Target, a (2Fe-2S)-binding protein from Actinomycetes: MPTVTFVSIDGSRHTADARVGESVMAAAVRNGVPGIIGECGGNASCATCHVYVGEDFMPLVGPPGDLEDDMLDLAVSDRRPTSRLSCQISVTDALNGLAVETPKEQP

Starting nanobody, numbered sequentially along the chain: QVQLQESGGGLVQAGGSLRLSCAASGSDLNIYAMGWYRQAPGKQRELVAAILNSGRTYYANSVKGRFTISRDNAANTVYLQMNSLKPEDTAVYYCNVYTIVDGRYLKEYWGQGTQVTVSS

Computed backbone of the complex, before any changes:
């Protein structure tokens, strides 16, 4: 199973087993990772699953699509080039070991 | 806008070598990452190798030890040295560049693709 590591601003780490084909948010919620809410159920209509993708994985993850890009602009005040909604990142074998940072505040 | 100029593809026999290059030019060249994808007929496009502005690199498992990515930061040019080529490396290879816009956004650019054909 691929693994995803969630790093909080205090440096604490939560490593979750993920299933190929599920979203990074779904893996976080299933594993009880703090700071990932997914208030809209993963439809990219809110930003409560916002993460910063680890820079090493940005070529694999890629930039957000148009809908997600708009939502990040509307709802995320501390948007960075690595910002993604974790509900829009599908787990693949290539993403094994993916690290993301959870923001201090979800919108 | 960013323009990408690819070169170096062609026909080569198995066990041979090719070197791909891709030069990025244009305004707003705040490059975050440069890399190469490939797509064989009937298959999905896959990331082959990438190099970040930090110098860190990524390689697909299928090419590790055979391919080397490098970049010339002054020329905004990325290279892919492909050694020990196999028929399964046959694909169209695409240059890919991410730039940072306004300190907040990634913008993605693609080359037109260059054919690499490895004969058995």

The target site combined a helical stretch from Glu55 to Leu60, Pro63 in the following loop, a helical Asp73, and a loop carrying Arg79 and Pro81. The binder's CDR1, CDR2 and nearby framework covered the first stretch, with Tyr37 hydrogen-bonded to the backbone of target Pro59, while CDR3 reached the rest. All structures and binding outcomes here came from prediction, and none was measured. Each step was compared with the parent, the best design up to that point.

## Step 1: Tyr32 to Phe

Changing Tyr32 to Phe in CDR1 improved predicted binding, and the variant became the parent. The ring still packed on target Glu55 and Met58 but lost its hydrogen bond to the Glu55 backbone, suggesting that packing mattered more than the hydroxyl. Elsewhere, binder Arg104 gained hydrogen bonds to the backbone of target Val76 and Ser77.

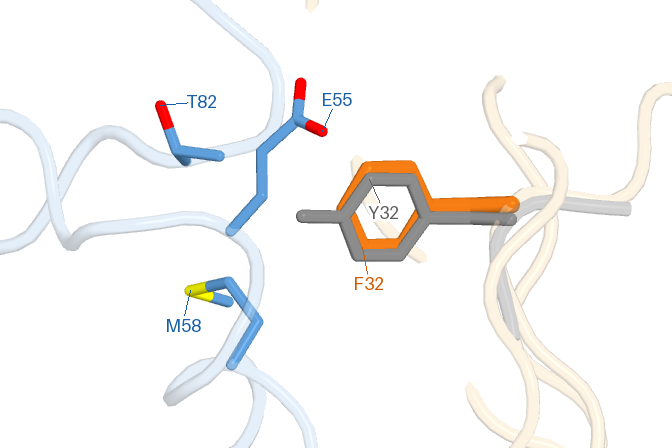
Tyr32 to Phe beside target Glu55, Met58 and Thr82, with the old side chain gray, the new one orange and target residues blue. In every panel, a dashed line is a polar contact in that particular model; only those that persist from model to model count as bonds in the text.

## Step 2: Arg104 to Ile, Tyr105 to Asn

With Arg104 changed to Ile and Tyr105 to Asn in CDR3, the binder was predicted to be far looser than the parent. No reliable pose emerged. Arg104 had formed a salt bridge with target Asp73 and hydrogen bonds to the Val76 and Ser77 backbone, and Tyr105 had hydrogen-bonded to Asp73. Both had packed on target Arg79, and either loss could have been responsible.

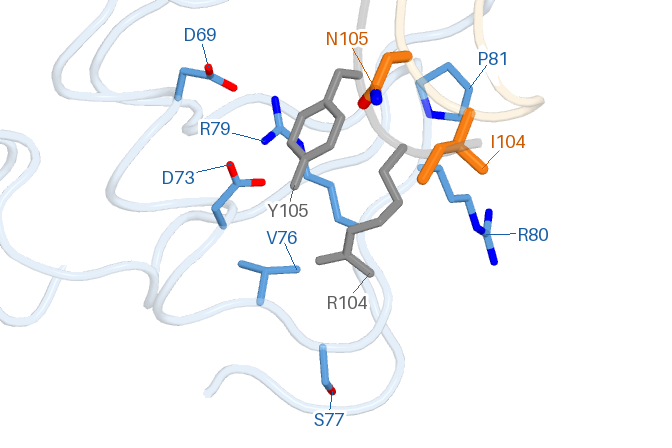
Arg104 to Ile and Tyr105 to Asn near target Asp73, Val76, Ser77 and Arg79.

## Step 3: Phe32 to Trp, Arg104 to Ala

Judged against the parent, the variant with Phe32 to Trp and Arg104 to Ala had a much weaker predicted hold. It could not be placed with confidence. Ala lacked the charge and reach to engage target Asp73, and Trp may have crowded target Glu55 and Met58, but the effects were inseparable.

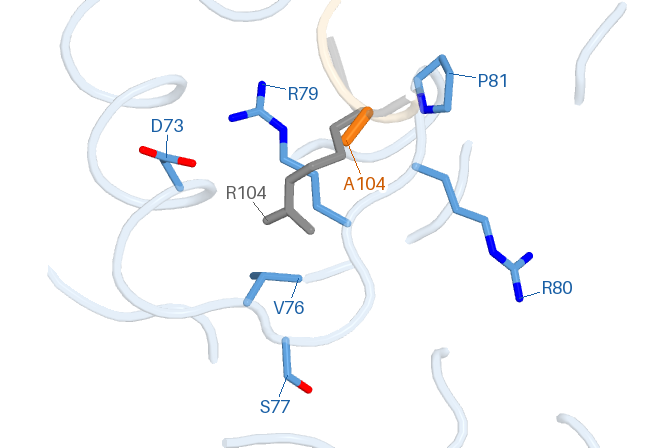
Arg104 to Ala near target Asp73, Val76, Ser77 and Arg79.

## Step 4: Leu106 to Glu

When Leu106 to Glu was modeled in CDR3, the complex was greatly destabilized. Leu had rested on target Pro63, whereas the variant found no dependable pose. A carboxylate probably paid to shed its water against this nonpolar surface without gaining a partner.

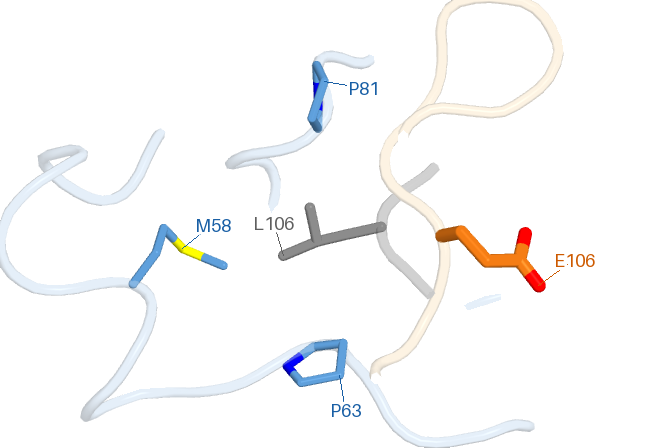
Leu106 to Glu, laid onto the parent's pose, near target Met58, Pro63 and Pro81.

## Step 5: Arg56 to Phe

Arg56 to Phe in CDR2 left predicted binding about level, and the parent was retained. Packing on target Asp56 replaced the salt bridge to it, so that charge pair appeared dispensable. Binder Leu106 also picked up target Pro81, while binder Arg104 lost its bond to the target's Val76 backbone.

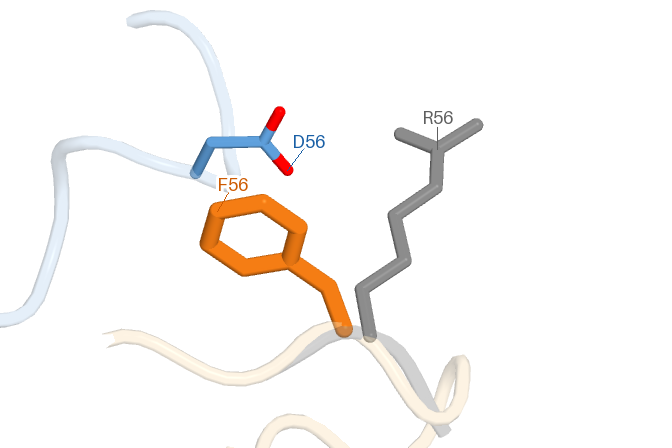
Binder Arg56 to Phe beside target Asp56.

## Step 6: Ile100 to Gly, Gly103 to Phe

Making Ile100 to Gly and Gly103 to Phe in CDR3 sent predicted binding sharply down. The placement became uncertain. Ile100 had packed on target Pro81, and Gly103 had only grazed target Arg79, Arg80 and Pro81. Lost packing, added bulk or an altered loop shape could each have contributed.

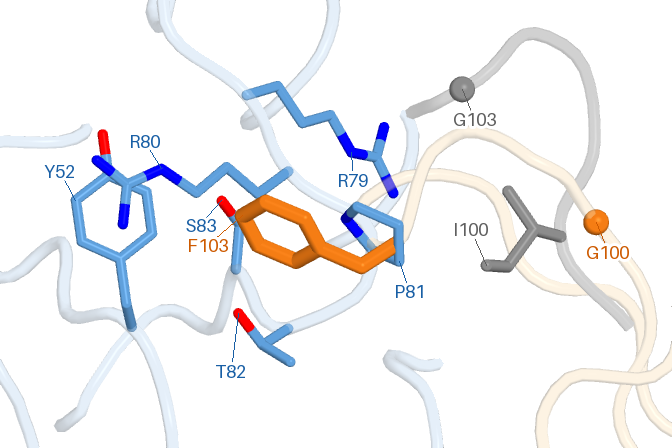
Ile100 to Gly and Gly103 to Phe, laid onto the parent's pose, near target Arg79, Arg80 and Pro81.

## Step 7: Arg56 to Tyr, Ile100 to Leu

Predicted binding after Arg56 to Tyr and Ile100 to Leu was greatly reduced. No credible pose remained, where the old residues had engaged target Asp56 and Pro81 respectively. Since Phe had been tolerated at binder position 56, suspicion fell on the differently branched Leu100, although it was never tested alone.

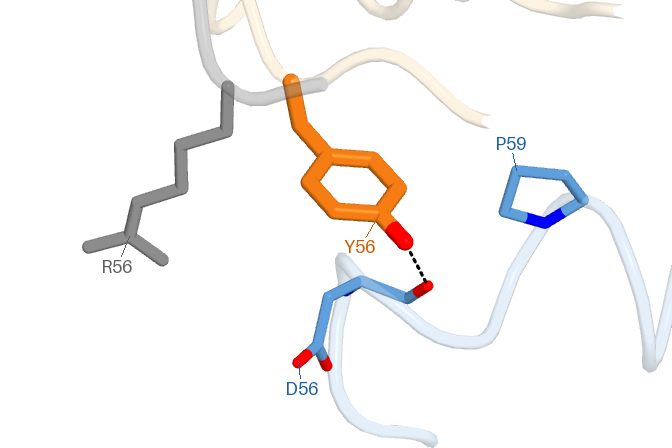
Binder Arg56 to Tyr near target Asp56 and Pro59.

## Step 8: Leu52 to Ile

With Leu52 changed to Ile in CDR2, the binder was predicted to be on par with the parent, which stayed. The side chain kept target Glu55 and exchanged Pro59 for Asp56, apparently an even trade.

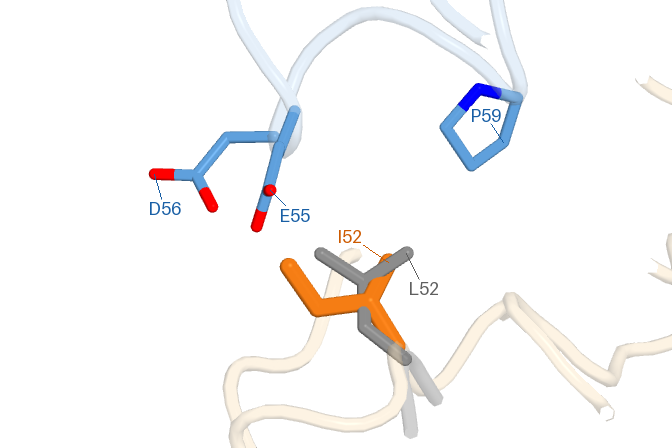
Leu52 to Ile near target Glu55, Asp56 and Pro59.

## Step 9: Arg104 to Asp

Against the parent, the Arg104 to Asp variant's predicted hold was far looser. It yielded no trustworthy pose. A short acid could replace neither the salt bridge to target Asp73 nor the hydrogen bonds donated to the Val76 and Ser77 backbone, and it may have been repelled by Asp73.

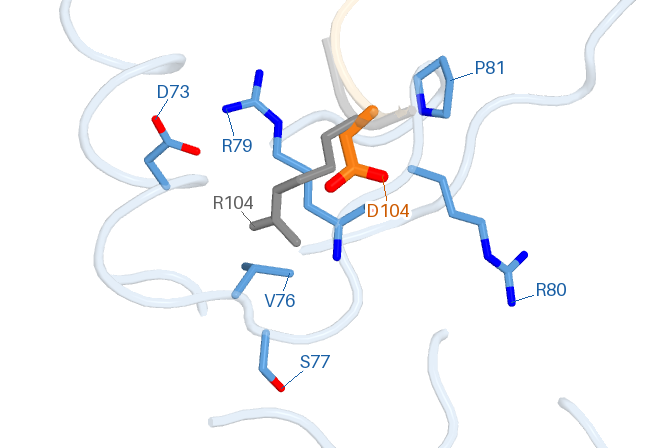
Arg104 to Asp, laid onto the parent's pose, near target Asp73, Val76, Ser77 and Arg79.

## Step 10: Arg56 to Asn

When Arg56 to Asn was modeled, the complex was stabilized, and this variant became the parent. Asn replaced the salt bridge to target Asp56 with a hydrogen bond and packing, although binder Arg104 lost its bond to the target's Val76 backbone. The compact amide may have met the acid with less loss of mobility than the long Arg.

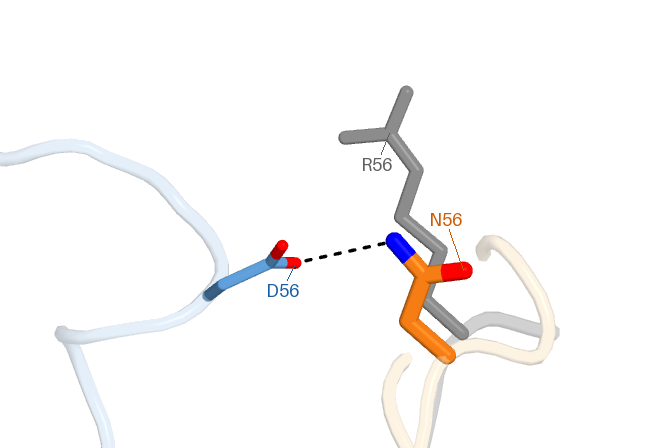
Binder Arg56 to Asn beside target Asp56.

## Step 11: Phe32 to Tyr

Phe32 to Tyr pushed predicted binding downward, so Phe stayed. Tyr restored the hydrogen bond to the target's Glu55 backbone and added packing on Thr82. These extra contacts did not explain the result, but it agreed with step 1; partly burying the hydroxyl may have cost more than its bond returned.

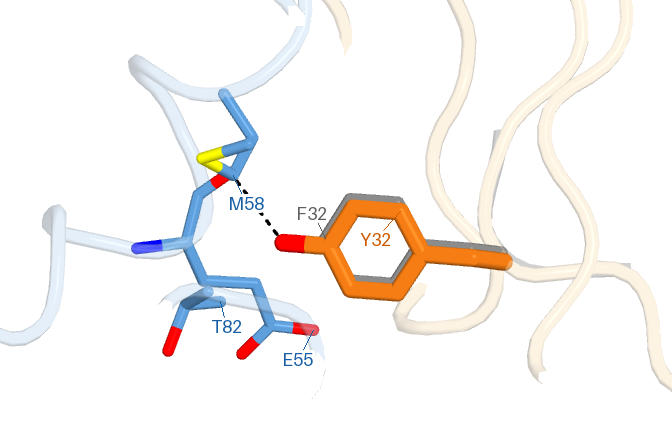
Phe32 to Tyr beside target Glu55, Met58 and Thr82.

## Step 12: Gly103 to Ser, Arg104 to Gly

Making Gly103 to Ser and Arg104 to Gly caused a steep fall in predicted binding. The variant had no reliable placement. In this parent Gly103 had merely brushed the target loop from Arg79 to Pro81, while Arg104 had hydrogen-bonded to the target's Ser77 backbone, a link that a residue without a side chain was unlikely to keep.

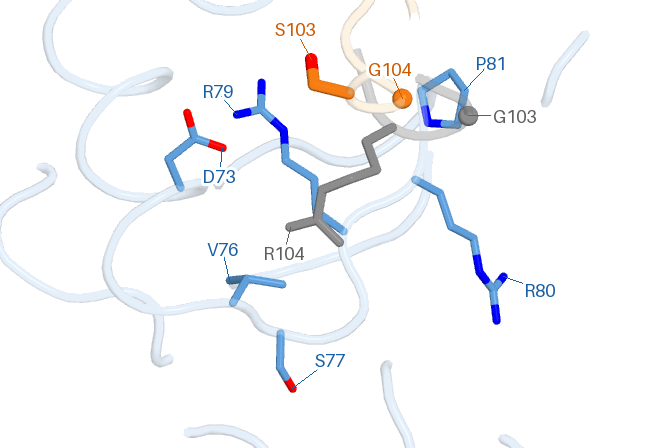
Gly103 to Ser and Arg104 to Gly, laid onto the parent's pose, near target Ser77 and Arg79 to Pro81.

## Step 13: Arg104 to Gly

Predicted binding after Arg104 to Gly alone was greatly reduced. The pose was again uncertain, so this change sufficed to account for step 12. The bond to target Ser77 seemed a small loss for such an effect; Arg may also have provided attraction to the acidic surface and steadied CDR3.

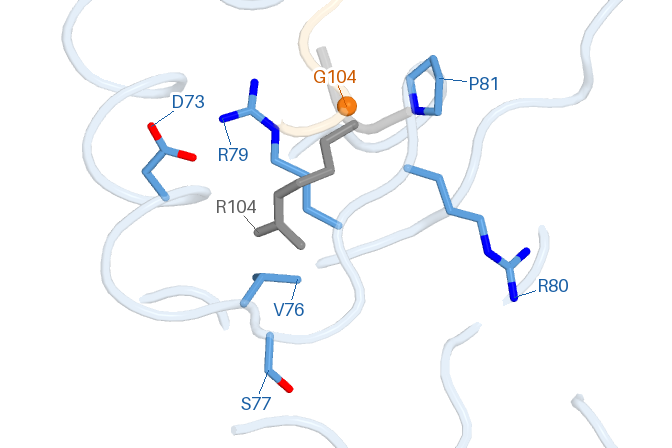
Arg104 to Gly, laid onto the parent's pose, near target Asp73, Val76, Ser77 and Arg79.

## Step 14: Ala33 to Met, Leu106 to Met

With Ala33 to Met in CDR1 and Leu106 to Met in CDR3, the binder was predicted to be tighter and became the parent. Met33 packed on target Pro59, which Ala had scarcely reached. Met106 spanned target Met58, Pro63 and Pro81, where Leu in the preceding parent had met only Pro81.

Binder Leu52 also gained target Pro59 and binder Tyr98 gained target Met58 and Gly62, while binder Asn56 lost its packing on target Asp56. Flexible nonpolar chains plausibly filled gaps around the prolines, but neither change could be credited alone.

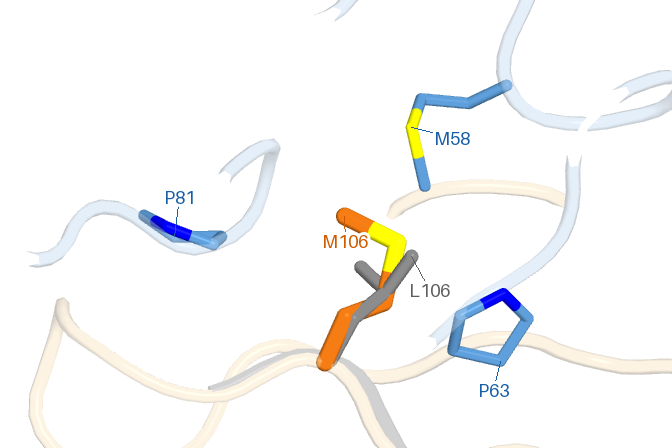
Leu106 to Met near target Met58, Pro63 and Pro81.

## Step 15: Ala50 to Val, Gly103 to Pro

Compared with the parent, the variant with Ala50 to Val in CDR2 and Gly103 to Pro had a far weaker predicted hold. No convincing pose was found. Ala50 had sat against target Pro59, and Gly103 had skimmed target Pro81. Val may have been too bulky, or Pro may have distorted CDR3.

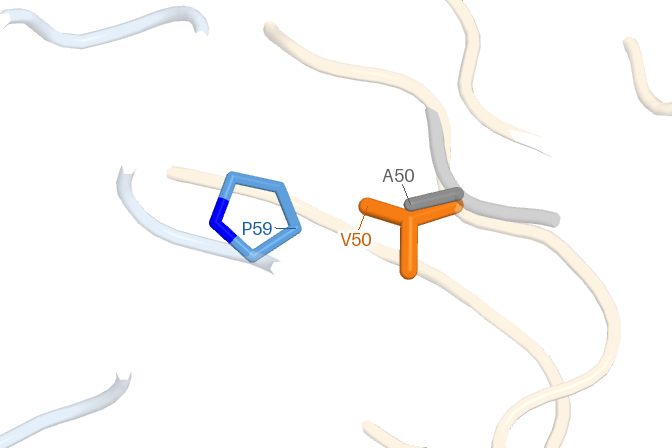
Ala50 to Val beside target Pro59.

## Step 16: Ala50 to Ile

When Ala50 to Ile was modeled, the complex was strongly destabilized. Ile still packed on target Pro59, but binder Leu47 lost target Pro59 and Leu60, and binder Leu52 shifted from target Glu55 to Asp56. The larger side chain appeared to wedge its neighbors off the helix, which would also fit the result with Val.

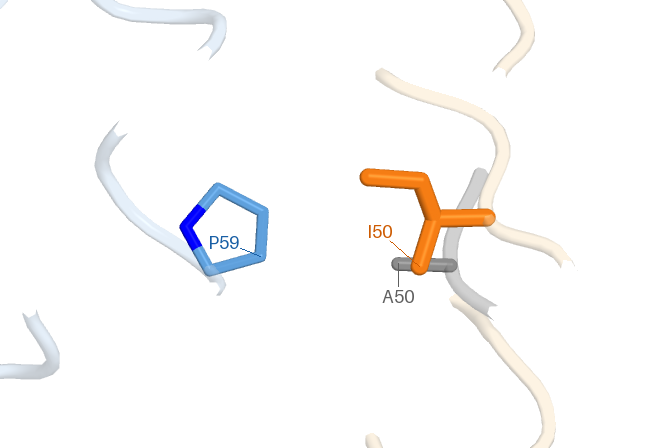
Ala50 to Ile beside target Pro59.

## Step 17: Leu52 to Ile

Leu52 to Ile, now alongside Asn56, Met33 and Met106, left predicted binding essentially where it was, and Leu was retained. Ile kept the packing on target Glu55 and Pro59, while binder Tyr98 lost target Met58. As in step 8, either isomer seemed to serve.

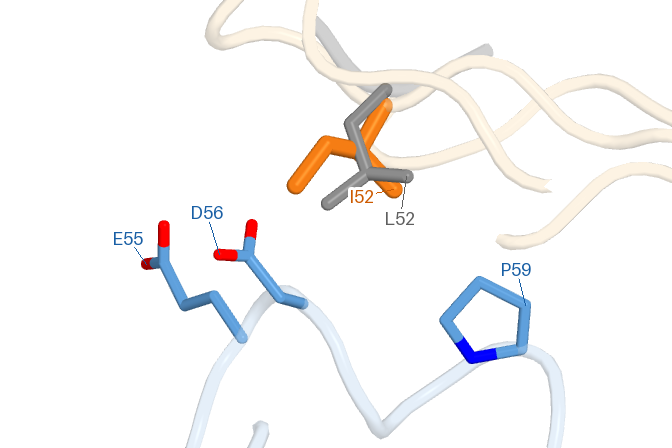
Leu52 to Ile near target Glu55, Asp56 and Pro59.

## The resulting design

The best design came from step 14 and carried Tyr32 to Phe, Ala33 to Met, Arg56 to Asn and Leu106 to Met. It had a confidently modeled interface and was predicted to bind far better than the starting nanobody.

Its sequence: QVQLQESGGGLVQAGGSLRLSCAASGSDLNIFMMGWYRQAPGKQRELVAAILNSGNTYYANSVKGRFTISRDNAANTVYLQMNSLKPEDTAVYYCNVYTIVDGRYMKEYWGQGTQVTVSS

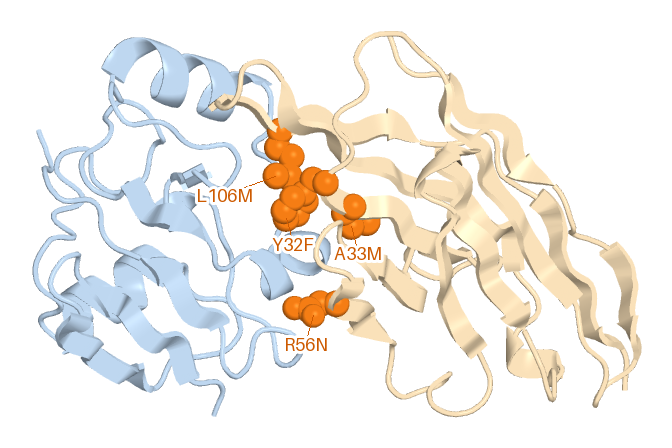
The final complex, with the target pale blue, the binder pale orange and the side chains that differ from the start as orange spheres.

## What the target wanted

The predictions favored close nonpolar packing over target Met58, Pro59, Leu60, Pro63 and Pro81. On the binder, that meant Phe rather than Tyr at 32, Met at 33 and 106 as a pair, a small Ala at 50, and Leu or Ile at 52. Binder Tyr37, Leu47, Tyr58, Tyr98 and Glu108 also lined this surface but were never varied. Ile100 and Gly103 were safest left alone, though both were changed only in combinations.

At the acidic edges, the predictions favored binder Asn56 against target Asp56, and above all binder Arg104, whose every replacement came with a large predicted loss. In the final model Arg104 formed a salt bridge with target Asp73, supported by a hydrogen bond from binder Tyr105, and binder Lys107 paired with target Asp69. The changes to avoid were removing Arg104, placing an acid at binder position 106, and adding bulk at position 50.